# Mutations in an antibody Fv modeled against a DUF427 domain-containing protein

Target, DUF427 domain-containing protein: MKAIWNNTIIADSNDIVEVEGNAYFPASAVKQEYLVESPTTSTCPWKGTARYYSLQVEGAENKDAAWYYPEPSQEAASIRGRVAFWKGVEIKE

Starting Fv, numbered sequentially along each chain: VH: QVQLVQSGAEVKKPGASVKVSCKASGYTFTDFHMHWVRQAPGQGLEWMGYIIPGSGSAKYNEKFKGKATMTSDTSASTAYMELSSLRSDDTAVYYCARKLRDLSSAFGYWGQGTTVTVSS VL: DIVMTQSPSTLSASVGDRVTITCKASQSILYVLAWYQQKPGKAPKLLISDASSLESGVPSRFSGSGSGTEFTLTISSLQPDDFATYFCQQSRKYPFTFGQGTKLEIK

Here is the predicted structure of the unmutated complex.
């Protein structure tokens, strides 16, 4: 499974956890050169607090287009540290 | 305020096609998937799939593959769903819907619905 | 596909009553359940997400509970505006699926 943005593969893995229709990639499968730290956080009542990355590819930026849960709830332990994508990032098999 | 405004009601004959539009405003159109949900008369709601604006990729409920084609026009902030080879059991109200920004949320925003009637 | 089964299909009640609507999932959906209200000729309106999180602007007489495979929507003191059809929905995995609906009618 691949995450693609701006004609560029951002992540590639067959080790996917699917929750809420989102594909959660292992952190090791995400190409770090495209990630930019973000101060943005959000809180899910049952998963915990998400942190965000922006994507930067060839001078283009997609602000807060990736998220992960560094300390998820026990119910969401399976996605701990995994990265998911939104904001126009394509997920292809 | 997020608004989803759909095209008007359609009456079609069996075998025809129809294209329903959903114009979005109040948010960055390419930031969210646009989902489609149908409701047949006297029945519940069925998730049909979504379009990813910008990339043009779509995901379909297997039930609607070959029936529905989902597209978007990012310059018009508009999503489309085309139904082909219409049959009487395609008679329904069709909604576009968007999730809340928090991806743990359900469909927080809905279009007003487009009634498609297929009759001979 | 995850099948969502609501009960009852129709519920008759009076203003001031406490009502409970149940939704069962054919497999665990953790907390990934939403409740919607729909009035005739209108789009569904989100009431509750993540089983128990009340949507902004929804009256506090609405509450949700449950996890795994069994969920409830409760209206603590029924008001005239609450007569409608209610749907549950899972978004744990694709395809997203809805319960068949519960029509809440005036007694």
């Amino acid at each position: 499974m691949k995450a693609i943005w701006n004609n560029t593969i951002i992540a590639d893995s067959n080790d996917i956890v699917e929750v809420e229709g989102n594909a959660y990639f292992p952190a090791s499968a995400v190409k770090q050169e495209y990630l930019v730290e973000s101060p943005t956080t959000s809180t899910c009542p049952w998963k915990g607090t998400a942190r965000y990355y922006s994507l930067q590819v060839e001078g283009a930026e997609n602000k807060d287009a990736a998220w992960y849960y560094p300390e998820p709830s026990q119910e969401a332990a399976s996605i701990r540290g995994r990265v998911a994508f939104w904001k126009g990032v394509e997920i292809k098999e | 305020q997020v608004q989803l405004v759909q095209s008007g009601a359609e009456v079609k004959k069996p075998g025809a096609s129809v294209k329903v539009s959903c114009k979005a405003s109040g948010y960055t159109f390419t930031d969210f998937h646009m989902h489609w949900v149908r409701q047949a008369p006297g029945q519940g709601l069925e998730w049909m799939g979504y379009i990813i604006p910008g990339s043009g990729s779509a995901k379909y409920n297997e039930k609607f593959k070959g029936k529905a084609t989902m597209t978007s026009d990012t310059s018009a902030s508009t999503a489309y769903m085309e139904l082909s080879s219409l049959r009487s059991d395609d008679t329904a109200v069709y909604y576009c819907a968007r999730k809340l920004r928090d991806l743990s949320s359900a469909f927080g925003y809905w279009g007003q619905g487009t009634t498609v009637t297929v009759s001979s | 596909d995850i099948v969502m089964t609501q009960s009852p299909s129709t519920l008759s009640a009076s203003v001031g009553d406490r009502v409970t609507i149940t939704c069962k999932a054919s497999q665990s959906i953790l907390y990934v359940l939403a409740w919607y209200q729909q009035k005739p000729g209108k789009a569904p309106k989100l009431l509750i997400s993540d089983a128990s999180s009340l949507e902004s602007g929804v009256p506090s007489r609405f509450s949700g509970s449950g996890s795994g495979t069994e969920f409830t929507l409760t209206i603590s003191s029924l008001q005239p505006d609450d007569f409608a059809t209610y749907f549950c929905q899972q978004s744990r995995k694709y395809p997203f699926t809805f319960g068949q609906g519960t029509k809440l009618e005036i007694k």

All structures and effects on binding were computational estimates, and none was tested experimentally.

## The light chain at target residues E18 to E20 and W46

The mutation L:R92->L replaced a CDR-L3 arginine that hydrogen-bonded to the backbones of target E18 and E20 (L: and H: mark the light and heavy chains; target residues have no prefix). The variant was predicted to bind far more avidly than the starting Fv and became the parent sequence. Leucine kept the main-chain bond to E20 and rested against V19, while new hydrogen bonds joined H:T30 to G88 and H:S105 to E20. A nonpolar side chain probably suited V19 better than a charged one.

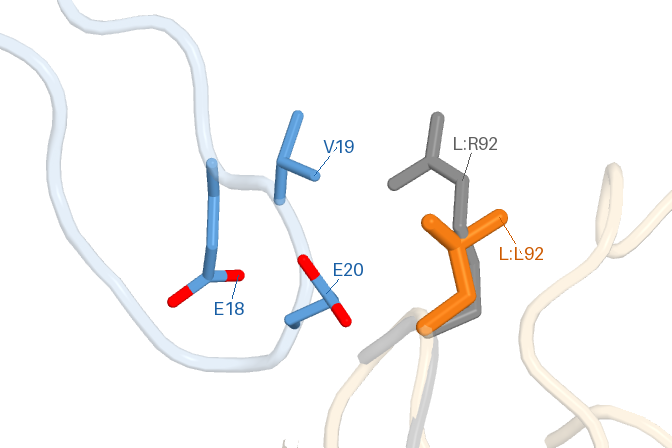
L:R92->L, with the old side chain in gray, the new one in orange, and target E18, V19 and E20 in blue. The close-ups each come from a single predicted structure, whose polar contacts are dashed; the text counts only contacts that most of the models share.

In CDR-L1, L:Y31->R replaced a tyrosine that lay against W46 and E75. Modeled binding was weaker than that of the parent sequence. Arginine retained both contacts and formed a salt bridge with E75, and CDR-L3 gained contacts with E18 and G21. However, the heavy chain lost its main-chain bonds to K87 and G88 and a contact with E90, which may have outweighed these gains.

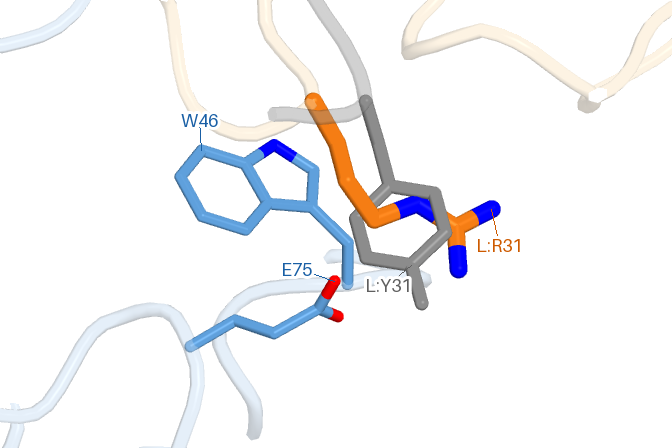
L:Y31->R beside target W46 and E75.

## The heavy-chain loops and the light-chain contacts around W46 and E20

H:F32->Y added a hydroxyl to the CDR-H1 ring that contacted W86. Predicted binding held, and the parent sequence was retained. Tyrosine also lay against W86, suggesting that the ring supplied the contact and the hydroxyl added little.

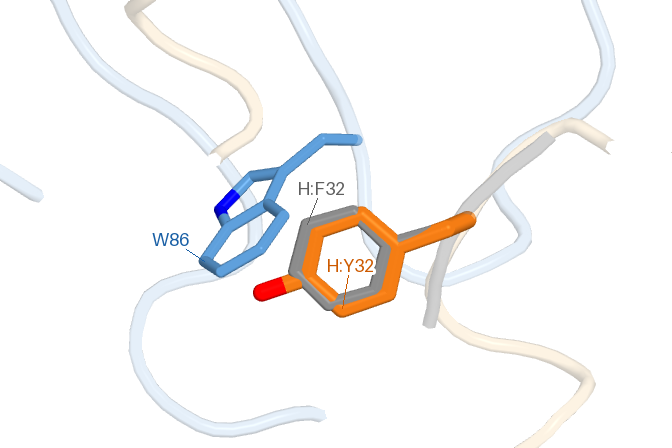
H:F32->Y beside target W86.

L:L30->Y and L:L92->N together replaced one leucine touching W46 and another touching V19 and bonded to the E20 backbone. This variant was expected to bind less avidly than the parent sequence. Tyrosine stayed on W46, while asparagine bonded to the backbones of E20 and G21 but gave up V19. Heavy-chain contacts with G88, E90 and E20 also disappeared. These losses may have contributed, although the pairing did not separate the two mutations' effects.

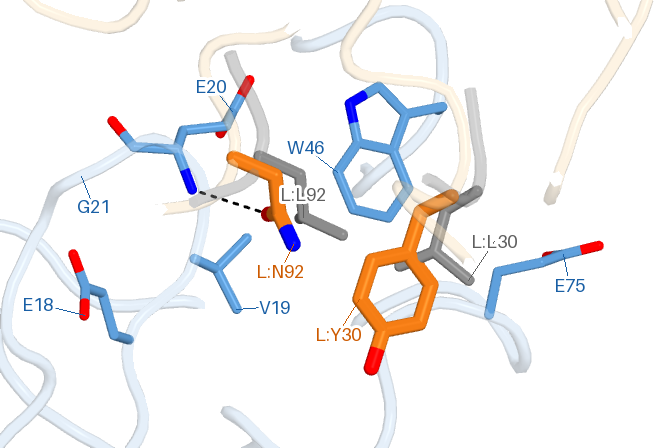
L:L30->Y and L:L92->N with target E18 to G21, W46 and E75.

H:D31->L was paired with L:Y31->N. The aspartate had touched K87 and shared a main-chain hydrogen bond with it, and the tyrosine had contacted W46 and E75. Computed binding was far weaker than that of the parent sequence. No reliable binding geometry emerged, so new contacts could not be assigned. Losing either the negative charge near K87 or the ring beside W46 could have been responsible.

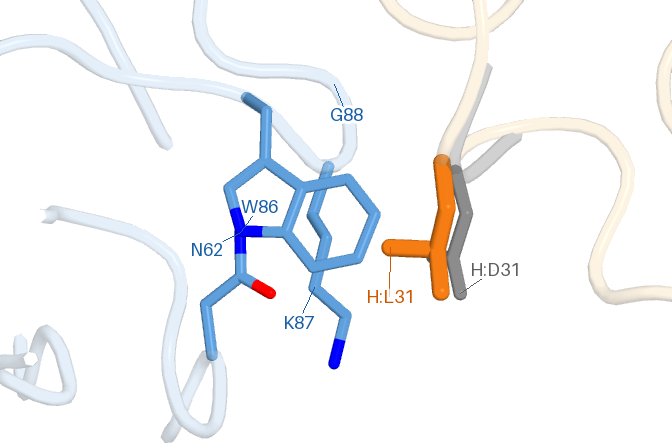
H:D31->L, superimposed on the pose of the parent sequence, with target N62, W86, K87 and G88.

In CDR-H3, H:S105->H enlarged a serine that touched and hydrogen-bonded to E20. Predicted binding worsened sharply relative to the parent sequence. The Fv could not be placed on the target with confidence, possibly because an imidazole ring was too large for the space beside E20.

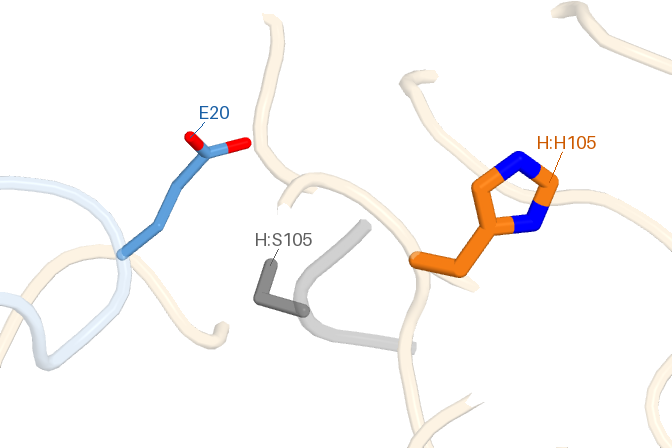
H:S105->H with target E20.

H:D31->S changed only the aspartate that lay against K87 and bonded to its backbone. The variant was predicted to bind far less avidly than the parent sequence, and its position on the target was uncertain. Because serine can form the same main-chain bond, the result pointed to a role for the acidic side chain, plausibly attraction to the lysine.

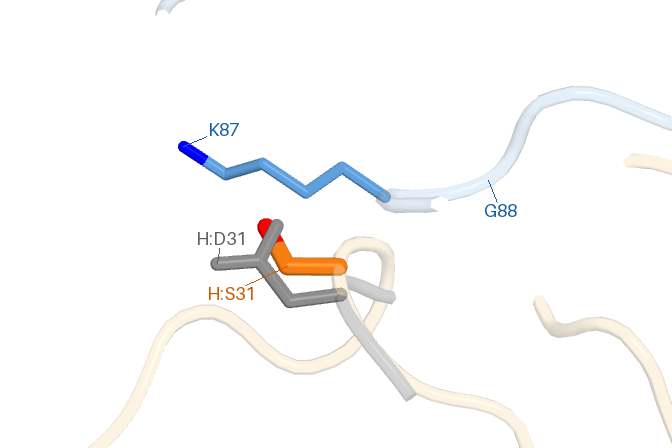
H:D31->S with target K87 and G88.

L:L30->H replaced the CDR-L1 leucine that contacted W46. Binding was estimated to be weaker than that of the parent sequence. Histidine still touched W46, so the contacts alone did not explain the decline, although a polar ring may have matched the indole surface less well than leucine.

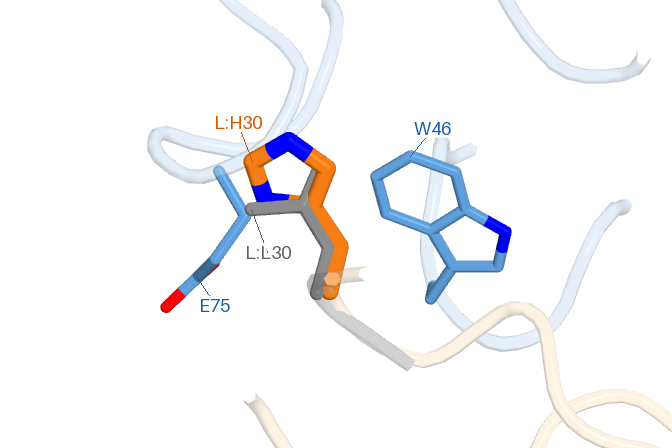
L:L30->H near target W46 and E75.

L:L30->Y, this time alone, put a larger ring in place of the same leucine beside W46. Modeled binding worsened greatly against the parent sequence. Tyrosine maintained the W46 contact, but the main-chain bond between H:D31 and K87 was lost, perhaps because the added bulk shifted the Fv. The milder decline when L:L92->N was also present suggested that the cost depended on nearby residues.

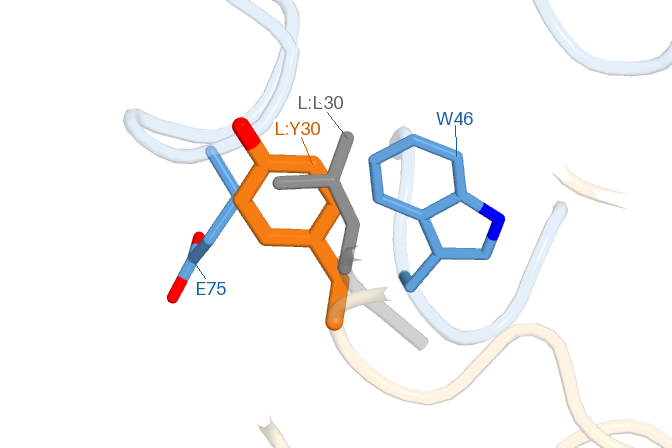
L:L30->Y near target W46 and E75.

H:T30->Y and H:S57->H altered a threonine bonded through its main chain to G88 and a CDR-H2 serine that touched and hydrogen-bonded to E90. The variant was expected to bind less avidly than the parent sequence. Both bonds vanished, leaving tyrosine only grazing G88 and histidine only grazing I91. Small residues probably fitted this edge better, though neither mutation was examined alone.

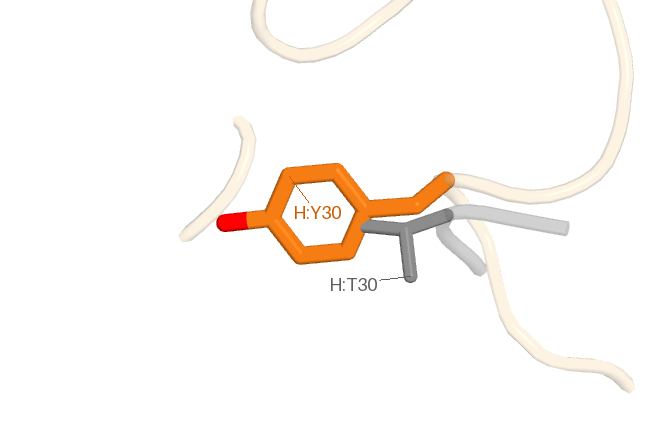
H:T30->Y, with no target residue near enough to be drawn.

## CDR-L3 and CDR-L1 along E18 to G21 and the W46 loop

L:L92->V shortened the leucine that contacted V19 and bonded to the E20 backbone. Predicted binding was much weaker than that of the parent sequence. Valine preserved the bond but lost V19, and the main-chain bonds from H:T30 to G88 and H:D31 to K87 were also lost. Hydrophobicity alone appeared insufficient without the reach or shape of leucine.

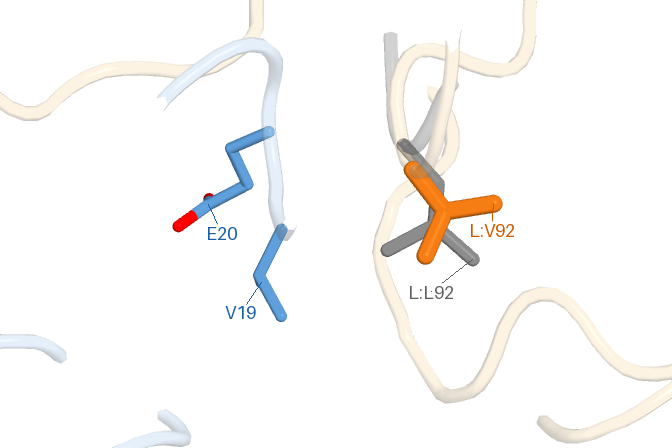
L:L92->V beside target V19 and E20.

L:F96->Y modified a ring that made only marginal contact with E20 and G21 in the parent sequence. Computed binding was essentially unchanged, and the mutation was not carried forward. Tyrosine formed a hydrogen bond to the E20 backbone, whose benefit may have been offset by the cost of removing water from the hydroxyl.

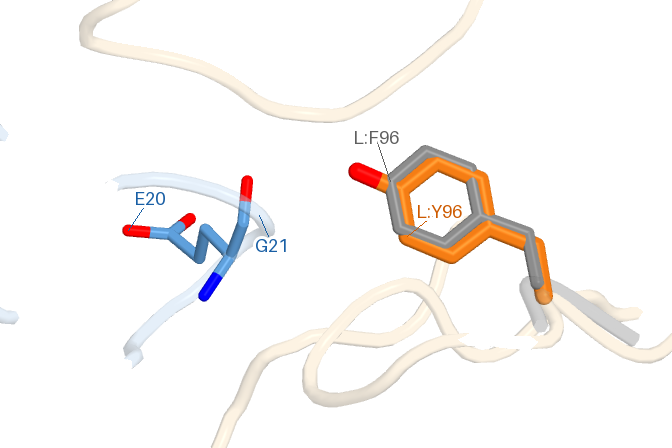
L:F96->Y beside target E20 and G21.

L:L30->H and L:Y31->R jointly replaced two neighbors on W46, of which the tyrosine also touched E75. The variant was predicted to bind far less avidly than the parent sequence. Histidine contacted W46 and E75, while arginine touched W46 and bonded to the P45 backbone without forming a salt bridge. L:L92 gained contact with W46, but L:D50 lost it, and H:S105 no longer lay against E20. Each mutation had been unfavorable alone, and their costs seemed to accumulate.

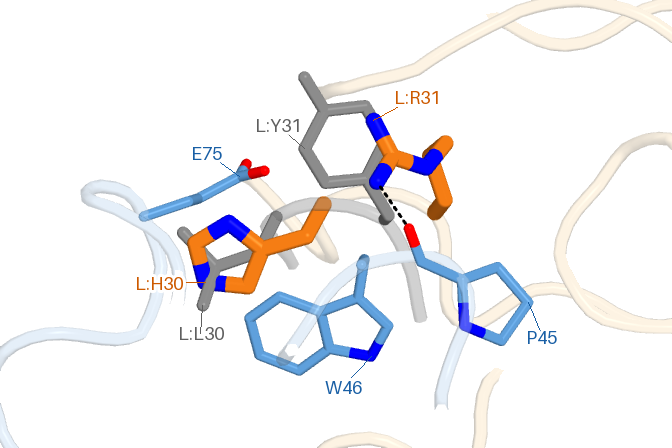
L:L30->H and L:Y31->R with target P45, W46 and E75.

L:Y31->G removed the side chain that lay across W46 and E75. Modeled binding was far weaker than that of the parent sequence. Glycine made no persistent contact with the target, and a new salt bridge between H:D31 and K87 did not compensate. The position probably needed a side chain large enough to cover part of W46.

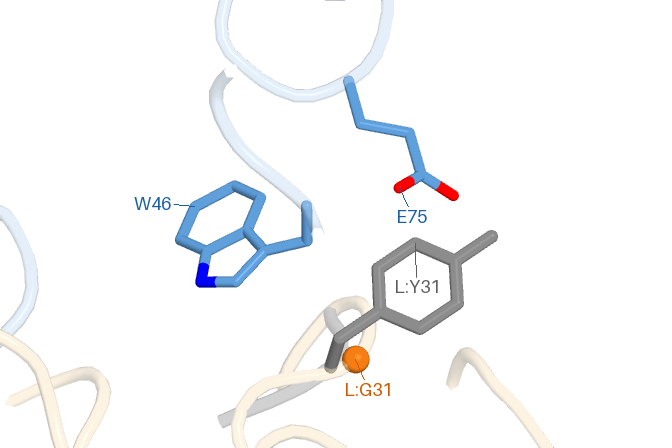
L:Y31->G near target W46 and E75.

L:Y31->R was combined with L:V32->F, replacing the tyrosine on W46 and E75 and a valine touching E20 and W46. Predicted binding fell well below that of the parent sequence. Both residues kept those contacts, phenylalanine also reached V19, and CDR-L3 gained contacts with E18. Arginine formed no salt bridge, however, and heavy-chain contacts with G88 and E90 were lost. As with L:Y31->R alone, light-chain gains may have come at the expense of the heavy chain.

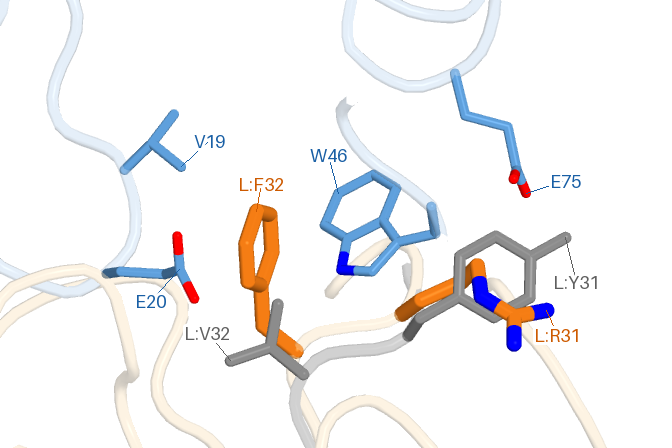
L:Y31->R and L:V32->F with target V19, E20, W46 and E75.

L:L92->G removed the side chain from the residue that touched V19 and bonded to the E20 backbone. The variant was expected to bind much less avidly than the parent sequence. Glycine merely brushed V19 to G21, and although L:Y94 gained a bond to G21, heavy-chain hydrogen bonds to G88, K87 and E20 disappeared. Lost packing and greater loop flexibility were plausible causes.

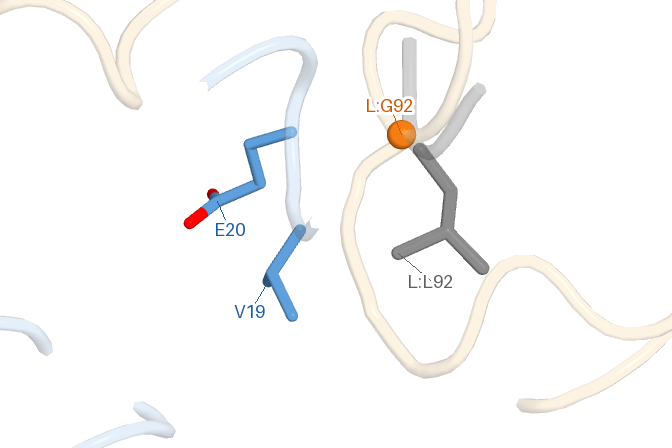
L:L92->G beside target V19 and E20.

L:Y94->S exchanged a tyrosine resting on G21 for a small polar residue. Computed binding was far stronger, and this variant became the parent sequence. Serine hydrogen-bonded to E18, which also formed a salt bridge with H:K59. In addition, H:S104 bonded to N22 and L:L92 reached W46, whereas H:K99 and H:S105 gave up their contacts with E20. Removing the ring probably let polar partners gather around the E18 carboxylate.

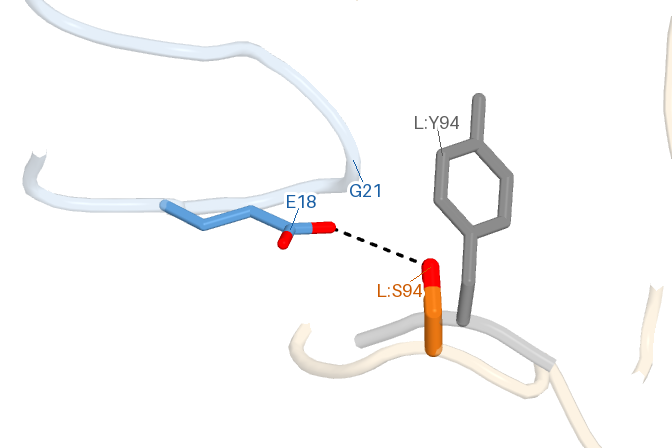
L:Y94->S beside target E18 and G21.

On this background, L:Y31->R was paired with L:S91->Y. The tyrosine now lay against W46 alone, and the serine scarcely reached E20. Predicted binding improved over the parent sequence, and both mutations were kept. Arginine stayed on W46 and formed a salt bridge with E75, L:Y91 remained only lightly in contact with E20, and H:S104 came to rest against E20. The salt bridge may have helped, but it had also formed when L:Y31->R alone was unfavorable. The gain could therefore have depended on L:Y91, the L:S94 background or both.

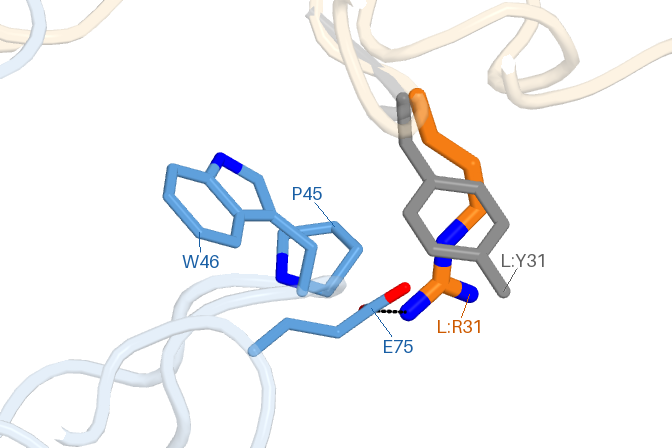
L:Y31->R with target P45, W46 and E75.

## The interface as a whole

The highest-ranked design carried L:Y31->R, L:S91->Y, L:R92->L and L:Y94->S, with the heavy chain unchanged. Its interface was modeled with confidence, and its predicted binding was far stronger than that of the starting Fv.

Final sequence: VH: QVQLVQSGAEVKKPGASVKVSCKASGYTFTDFHMHWVRQAPGQGLEWMGYIIPGSGSAKYNEKFKGKATMTSDTSASTAYMELSSLRSDDTAVYYCARKLRDLSSAFGYWGQGTTVTVSS VL: DIVMTQSPSTLSASVGDRVTITCKASQSILRVLAWYQQKPGKAPKLLISDASSLESGVPSRFSGSGSGTEFTLTISSLQPDDFATYFCQQYLKSPFTFGQGTKLEIK

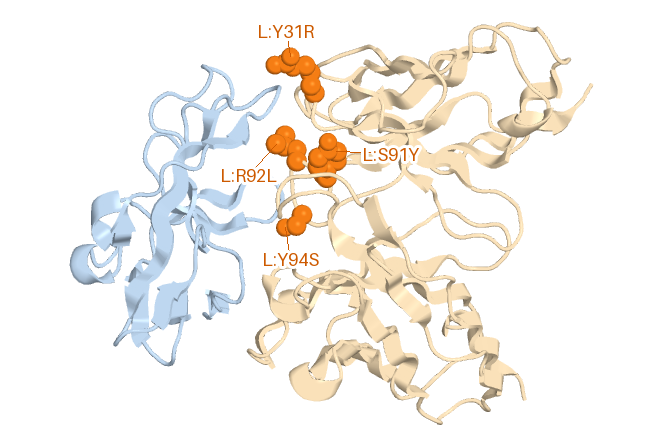
The final complex, with the target in pale blue, the Fv in pale orange, and side chains that differ from the starting Fv as orange spheres.

Along target residues E18 to G21, the predictions favored leucine at L:92, which combined nonpolar packing with a main-chain bond to E20, and a small hydrogen-bonding residue at L:94, which engaged E18 alongside H:K59. Around W46, they favored leucine at L:30, the compact valine at L:32 and a large side chain at L:31. Arginine outranked tyrosine there only in the company of L:Y91 and L:S94.

On the heavy chain, the predictions favored aspartate at H:31 beside K87 and, less certainly, small polar residues at H:30 and H:57 facing G88 and E90. H:F32 and H:L103 covered W86, with the leucine also reaching W67. Phenylalanine and tyrosine served about equally at H:32, as they did at L:96.

The models disfavored rings at L:30, histidine at H:105, glycine at L:31, valine or glycine at L:92, and loss of the H:31 carboxylate. An added local contact generally brought no predicted benefit when CDR-H1 lost its main-chain bonds to K87 or G88.